# Side-chain substitutions in a minibinder for a DUF559 protein

The target is a DUF559 domain-containing protein from Bacillota.

Target sequence: MRVEPSITAAQKKLAQGLREKKIPFQENQTVAGWEVDILIPSGYLAVEIDGFYHLSTAQQLKDEEKTAQLTAAGYHVLRFTNTEIHEDCAACVELISDLLEKYKTRVKEAQKTDPAGDDWREDLRKLRERLEGEKGEA

Starting binder: MSEEELERIIEQRRIHLLVLFEEAFDADRDGDEKRRRRYIRHLERMAKTFKKMGGPFEELDKILEEFLKAVKKQ

The two are predicted to dock like this:
């Protein structure tokens, strides 16, 4: 007696986890002409839950177009499979929560810095150095 | 789309990239290979999208590709 998890069940589970973390979200909202499963405006996240349907080439192109248009609207498209949510919903919620926390911190830092200052290349350099330092120990 | 709106959108994507870079670094440092691969998969999808979009997203794609090379080399 095996029952495959539905996308609706996975979405309900993820939504419940987001509520428990007090993360404001919207469900089934249209952005740029595309319906988004879970939208988290405070962090510009568009969360999509992938079912087990295998995509034809035409459906793959439409999925890529959806992702491109959501990206152009300023949203990061975050995808979880149905299975990931059912196996460990808490981990999915924690990933979302961590991204939101760090995003909010970065937005505050950016608001203090003149956008014309353009420090993101410096931020990337620092991140690259951090990776090299942690691996090499100098 | 106005020039100001486009600049705001690019800035939002830059902030998202920096957060994802940090999360990938933290996952790598912590030895959390499952979380590290998840973040890298998301970054790879972003790179594919930026490359397809072109234009103002080309610079973001270049930055993202440099980061992915660094993280994958470890």
């Amino acid at each position: 007696m095996r029952v495959e998890p539905s996308i609706t069940a996975a979405q309900k589970k993820l939504a419940q986890g987001l509520r428990e973390k007090k993360i404001p979200f919207q469900e089934n909202q249209t952005v740029a002409g595309w319906e988004v499963d879970i939208l988290i405006p405070s962090g510009y996240l568009a969360v999509e839950i992938d079912g087990f349907y295998h995509l034809s080439t035409a459906q793959q192109l439409k999925d890529e177009e959806k992702t491109a248009q959501l990206t152009a609207a300023g949203y990061h498209v975050l995808r979880f499979t149905n299975t990931e949510i059912h196996e460990d919903c808490a981990a999915c919620v924690e990933l979302i929560s961590d991204l939101l926390e760090k995003y909010k911190t970065r937005v505050k830092e950016a608001q203090k810095t003149d956008p014309a200052g353009d420090d993101w290349r410096e931020d990337l350099r620092k991140l690259r150095e951090r990776l090299e330092g942690e691996k090499g120990e100098a | 789309m106005s020039e100001e709106e486009l600049e705001r959108i690019i800035e939002q994507r830059r902030i998202h990239l920096l957060v994802l870079f940090e999360e990938a670094f933290d996952a790598d440092r912590d030895g959390d290979e499952k979380r590290r691969r998840r973040y890298i998969r998301h970054l790879e999808r972003m790179a594919k999208t930026f490359k397809k979009m072109g234009g103002p997203f080309e610079e973001l794609d270049k930055i993202l590709e440099e980061f992915l090379k660094a993280v994958k080399k470890q």

All structures and binding outcomes here are computed rather than measured, and they could be mistaken.

## Step 1: Valine 19 to alanine

The valine 19 to alanine variant is predicted to bind more strongly than the starting design. In the binder's first helix, Val19 rests against the target's Leu99 and Lys102, while alanine keeps Lys102. Elsewhere, binder Lys48 loses its salt bridge to target Glu64. Lost contacts hardly explain a gain, though a smaller side chain may let the helix settle more comfortably. This variant becomes the reference, the best design so far and the base for further substitutions.

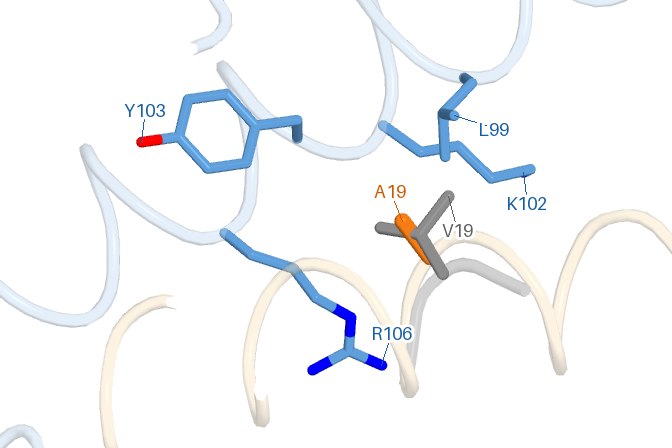
Valine 19 to alanine, with the old side chain in gray, the new one in orange, and target Leu99, Lys102, Tyr103 and Arg106 in blue. Only one of the repeated predictions is pictured each time, with dashes for its possible hydrogen bonds; the text goes by what most predictions agree on, which may be fewer bonds.

## Step 2: Methionine 53 to asparagine

Compared with the reference, methionine 53 to asparagine produces roughly equivalent predicted binding. From the second helix, Met53 lies across the target's Ala68, Thr71 and Ala72. The shorter, polar asparagine reaches only Ala68, and binder His42 loses touch with target Leu95. Methionine's broader coverage seems to add little, but the reference stays as it is.

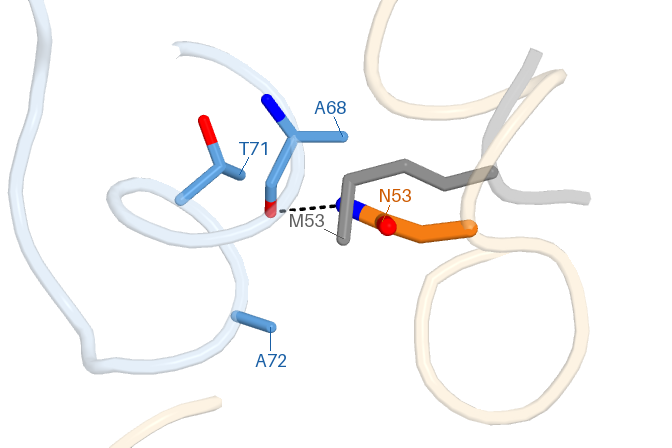
Methionine 53 to asparagine, beside target Ala68, Thr71 and Ala72.

## Step 3: Arginine 13 to histidine

With arginine 13 changed to histidine, the modelled interaction is strongly favored. Arg13, in the first helix, contacts the target's Thr71 and His76 and hydrogen-bonds to the backbone of its Gly74. Histidine sits against Thr71 and Gly74 and bonds to the Thr71 backbone instead.

Binder Phe50 also gains contact with Thr71, while binder His42 and Lys52 lose packing against target Phe80 and Glu64, respectively. The compact ring plausibly fits the end of this target helix better than a long, flexible arginine. His13 joins the reference.

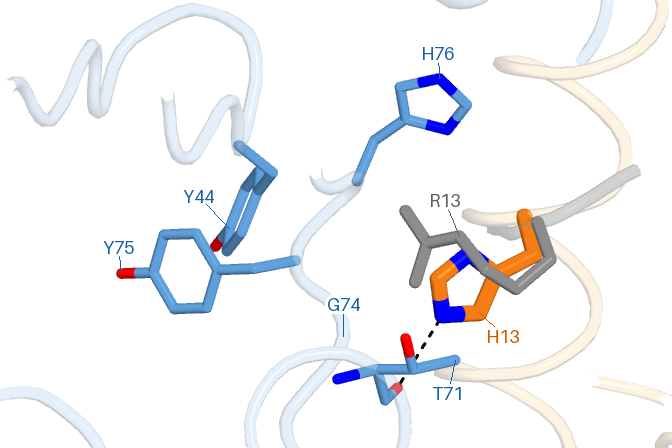
Arginine 13 to histidine, among target Tyr44, Thr71, Gly74, Tyr75 and His76.

## Step 4: Arginine 29 to serine

The arginine 29 to serine variant is predicted to be about as good a binder as the reference. Arg29, at the end of the first helix, sits near another positive charge, the target's Arg130. Serine removes that pairing and hydrogen-bonds to target Glu134. The chemistry looks helpful, so the contacts leave the flat result unexplained. Arg29 stays.

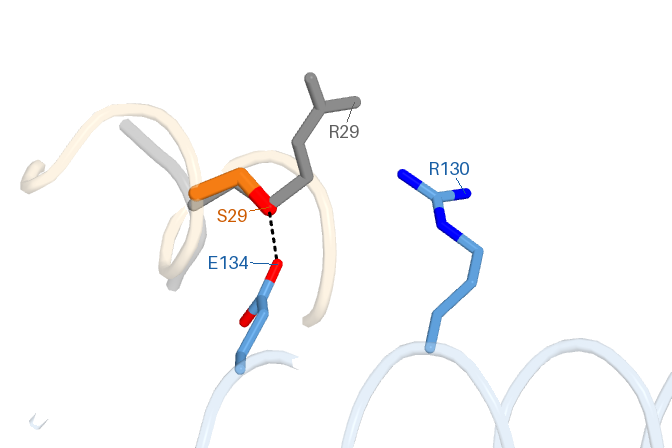
Arginine 29 to serine, near target Arg130 and Glu134.

## Step 5: Isoleucine 63 to phenylalanine

Following the substitution of isoleucine 63 to phenylalanine, computed binding is essentially unchanged. Both side chains reach from the third helix to the target's Trp120 and Leu124, and binder Phe25 picks up target Glu134. Isoleucine may already cover this hydrophobic patch adequately, and it is retained.

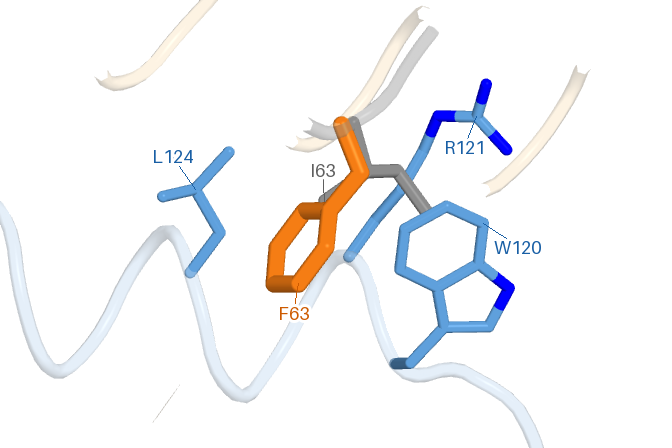
Isoleucine 63 to phenylalanine, facing target Trp120, Arg121 and Leu124.

## Step 6: Arginine 29 to glutamate and phenylalanine 57 to leucine

Set against the reference, the variant combining arginine 29 to glutamate with phenylalanine 57 to leucine is predicted to bind far more weakly. Glu29 sheds the like-charge pairing with target Arg130 but grazes target Glu134, another acid. In the third helix, Phe57 leans on target Thr71, whereas leucine finds no lasting contact with the target.

Losing Arg29 is tolerated in step 4, which points to the new negative charge, the missing ring, or both. Neither substitution is kept.

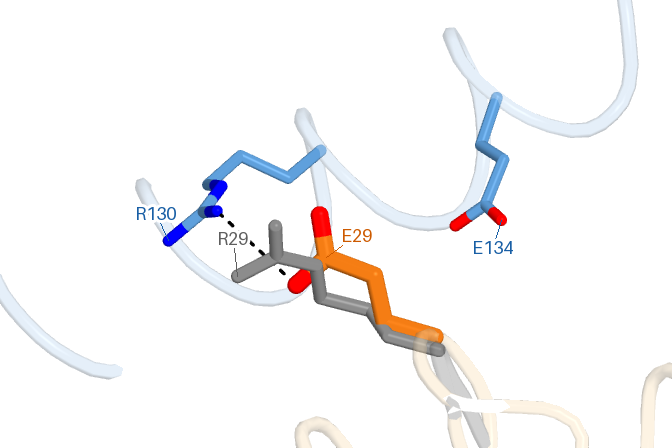
Arginine 29 to glutamate, near target Arg130 and Glu134.

## Step 7: Isoleucine 63 to leucine

All told, the isoleucine 63 to leucine variant is expected to bind much like the reference. Leucine preserves the contacts with target Trp120 and Leu124, which also gain packing from binder Glu59 and Glu66, respectively. Together with step 5, this suggests that the patch accepts several hydrophobic shapes. Ile63 remains.

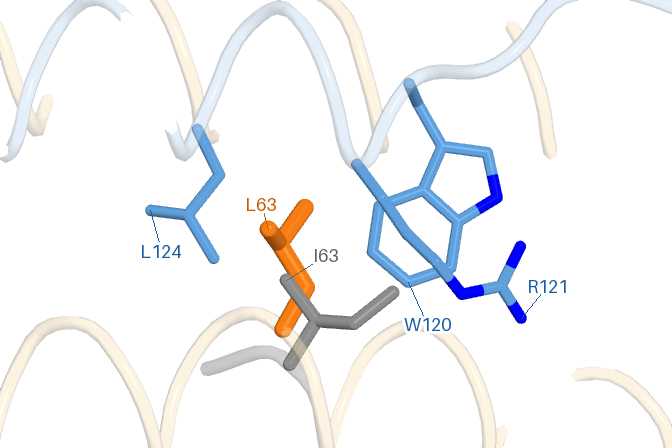
Isoleucine 63 to leucine, facing target Trp120, Arg121 and Leu124.

## Step 8: Histidine 16 to methionine and glutamate 22 to aspartate

Together, histidine 16 to methionine and glutamate 22 to aspartate produce tighter predicted binding than the reference. Both lie in the first helix. His16 hydrogen-bonds to the target's Gly43 backbone and touches its Tyr44, His76 and Tyr103. Methionine gives up Gly43 and Tyr44 but adds target Leu99, a natural partner for a flexible, nonpolar chain.

Asp22, though shorter, preserves glutamate's contact with target Lys102 and salt bridge to target Arg106. Binder Glu23 and Glu59 also gain packing against target Leu99 and Trp120, respectively. Better hydrophobic fit is a plausible cause, but neither substitution is tested alone. Both enter the reference.

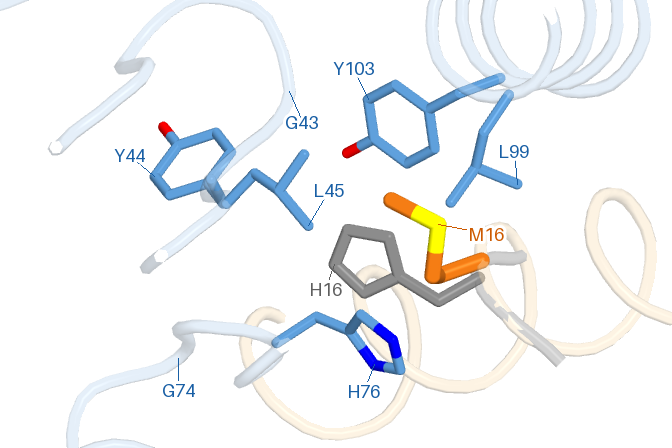
Histidine 16 to methionine, with target residues including Gly43, Tyr44, His76, Leu99 and Tyr103.

## Step 9: Arginine 45 to glutamate and glutamate 66 to alanine

Changing arginine 45 to glutamate and glutamate 66 to alanine leaves the modelled interaction largely unaffected. Arg45, in the second helix, lies against target Arg79, which glutamate only brushes. In the third helix, Ala66 trades a salt bridge with target Arg128 for a faint contact with target Leu124. That bridge may be dispensable, or the changes may offset each other. Neither is adopted.

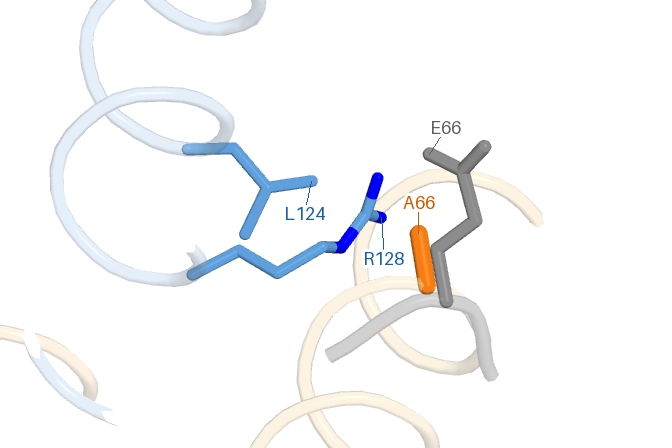
Glutamate 66 to alanine, near target Leu124 and Arg128.

## Step 10: Arginine 14 to tyrosine and arginine 45 to glutamate

The variant pairing arginine 14 to tyrosine with arginine 45 to glutamate is computed to be about as good a binder as the reference. In the first helix, Tyr14 keeps arginine's contact with target Trp120 and adds a hydrogen bond to its backbone. Glu45 again scarcely reaches target Arg79, though binder Arg41 now bonds to that residue's backbone. The added bonds bring no evident net benefit, and the reference stands.

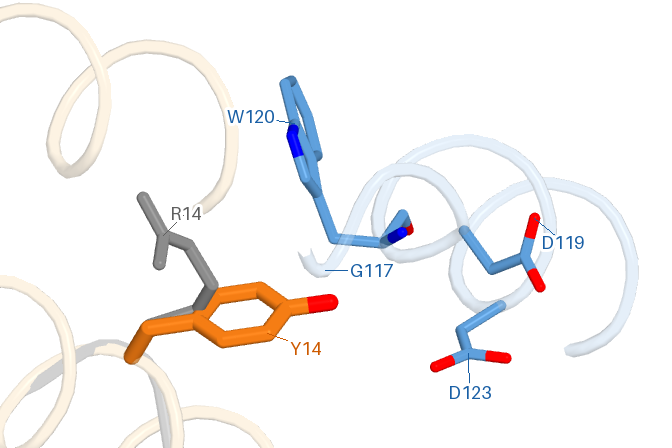
Arginine 14 to tyrosine, beside target Gly117, Asp119, Trp120 and Asp123.

## Step 11: Lysine 62 to leucine

After changing lysine 62 to leucine, the complex shows about the same predicted binding. Lys62, in the third helix, has no stable partner on the target. Leucine reaches target Trp120, and binder Glu59 hydrogen-bonds to it, but binder Arg14 loses contact with it. Gains and losses around the tryptophan may balance. Lys62 stays.

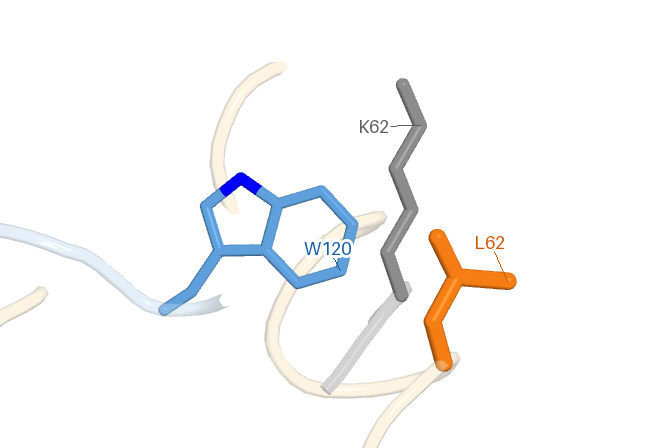
Lysine 62 to leucine, next to target Trp120.

## Step 12: Arginine 14 to tyrosine

The arginine 14 to tyrosine variant and the reference are predicted to bind about equally. On its own, tyrosine again keeps the contact with target Trp120 and bonds to its backbone. Meanwhile, binder Glu59 slips off Trp120 and binder Glu66 loses its salt bridge to target Arg128, possibly cancelling any benefit. Arg14 is retained.

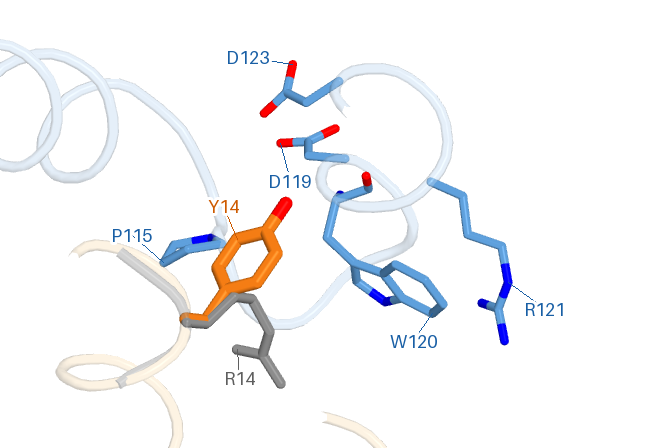
Arginine 14 to tyrosine, among target Pro115, Asp119, Trp120, Arg121 and Asp123.

## Step 13: Methionine 53 to asparagine

Built on the current reference, the methionine 53 to asparagine variant is expected to bind no differently to speak of. Asparagine gives up target Thr71 and Ala72, as in step 2, but now hydrogen-bonds to the backbone of target Ala68. Binder Lys52 shifts onto Ala68 and loses its salt bridge with target Glu64. The site appears to accept either chemistry, and Met53 remains.

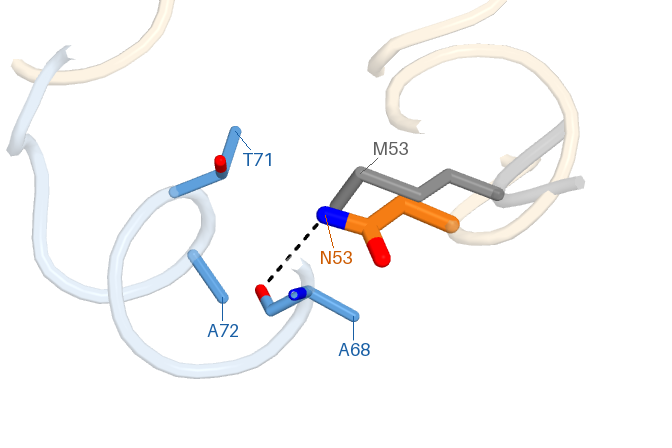
Methionine 53 to asparagine, alongside target Ala68, Thr71 and Ala72.

## Step 14: Methionine 46 to phenylalanine

Methionine 46 to phenylalanine produces computed binding comparable to the reference. Met46, in the second helix, touches target His76, and the ring extends along the same strand to Val77 and Leu78. Covering more surface does not appear to help here, so the substitution is set aside.

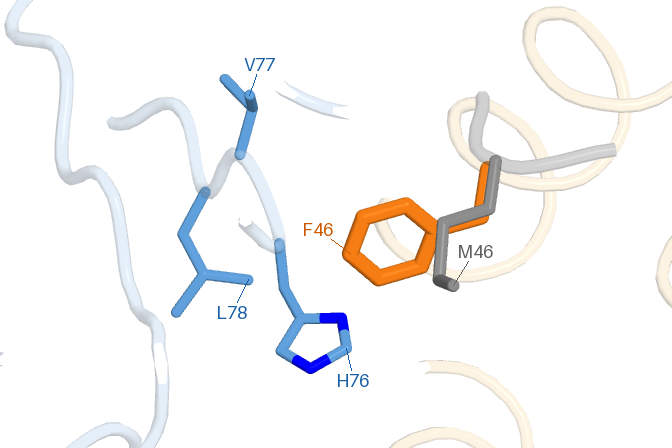
Methionine 46 to phenylalanine, against target His76, Val77 and Leu78.

## Step 15: Arginine 45 to glutamate

With arginine 45 to glutamate alone, the predicted interaction is largely unaffected. An acid might seem a better neighbor for target Arg79, but it makes only glancing contact where arginine lay against it. No salt bridge forms, which may explain the result. This also suggests that Glu45 is not masking a large cost from Ala66 in step 9. Arg45 stays.

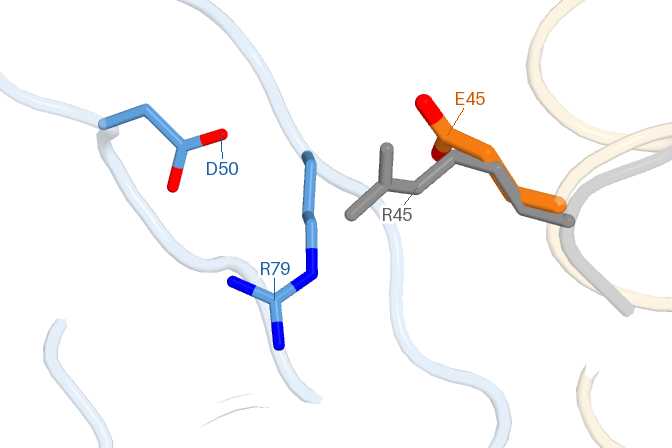
Arginine 45 to glutamate, near target Asp50 and Arg79.

## Step 16: Arginine 14 to tyrosine and isoleucine 15 to leucine

Combining arginine 14 to tyrosine with isoleucine 15 to leucine gives a binder modelled to be about as good as the reference. Tyr14 still meets target Trp120, this time without the hydrogen bond. Leu15 keeps isoleucine's contacts with target Tyr103, Arg106 and Val107 and adds Ala110. Binder Gln12 swaps a hydrogen bond with target Tyr44 for one to the target's Gly74 backbone. Largely preserved packing may account for the tie, and neither substitution is kept.

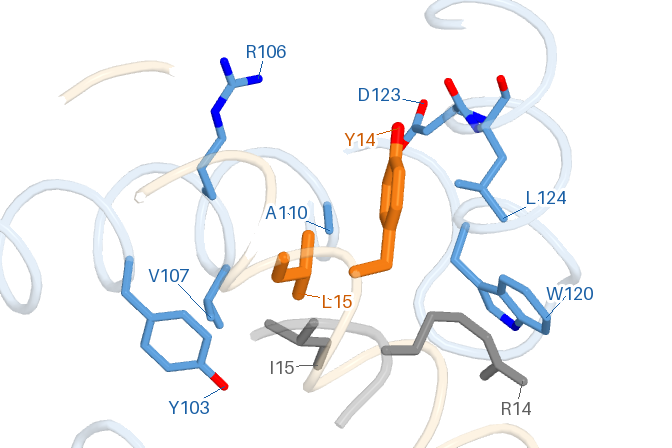
Isoleucine 15 to leucine and arginine 14 to tyrosine, with target residues including Tyr103, Arg106, Val107, Ala110 and Trp120.

## Step 17: Leucine 20 to valine

Following the substitution of leucine 20 to valine, predicted binding is about the same. Either side chain reaches target Leu99 from the first helix, and binder Arg38 gains contact with target Phe80. A smaller hydrophobic residue seems sufficient but offers no advantage, so Leu20 stays.

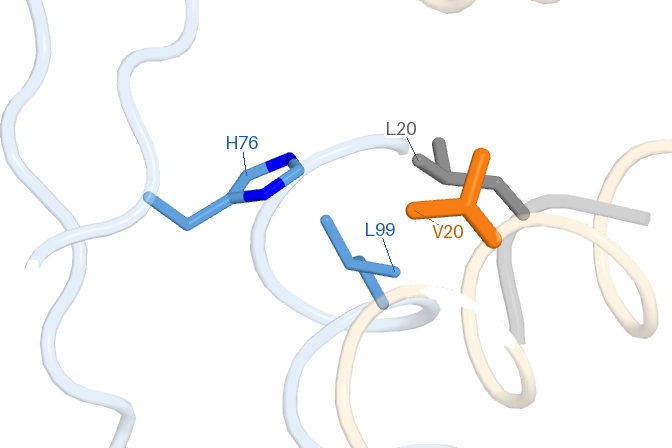
Leucine 20 to valine, near target His76 and Leu99.

## What this target wants from a binder

The best design overall comes from step 8 and is predicted to bind far better than the start. It carries arginine 13 to histidine, histidine 16 to methionine, valine 19 to alanine and glutamate 22 to aspartate.

Final binder: MSEEELERIIEQHRIMLLALFDEAFDADRDGDEKRRRRYIRHLERMAKTFKKMGGPFEELDKILEEFLKAVKKQ

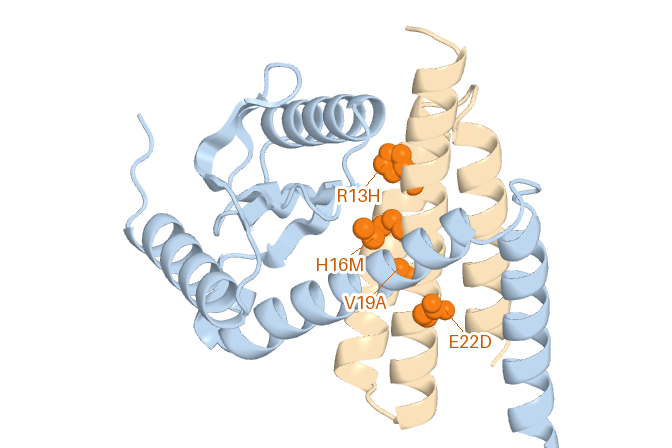
The final complex, with the target in pale blue, the binder in pale orange and the side chains that differ from the start as orange spheres.

The predictions favor a well-fitted first helix, where all the retained substitutions lie. They prefer histidine at binder position 13, bonded to the target's Thr71 backbone, and a small residue at 19, facing target Lys102 and Tyr103. As a pair, they favor a flexible, nonpolar methionine at 16, among target His76, Leu99 and Tyr103, and a short acid at 22, bridging to target Arg106.

The modelled interface also rests on hydrophobic binder residues at 15, 20, 46 and 63, where the nonpolar alternatives tried are tolerated. Salt bridges link binder Glu23 and Asp26 to target Lys102, and binder Arg38 and Arg41 to target Glu84, though no step tests them.

The predictions argue against combining an acid at binder position 29, near target Glu134, with loss of the Phe57 ring beside target Thr71. They also show little reward for adding hydrogen bonds at binder positions 14, 29 or 53, or bulk at 46 or 63. Against this target, they appear to favor how well a side chain fits over how much it touches.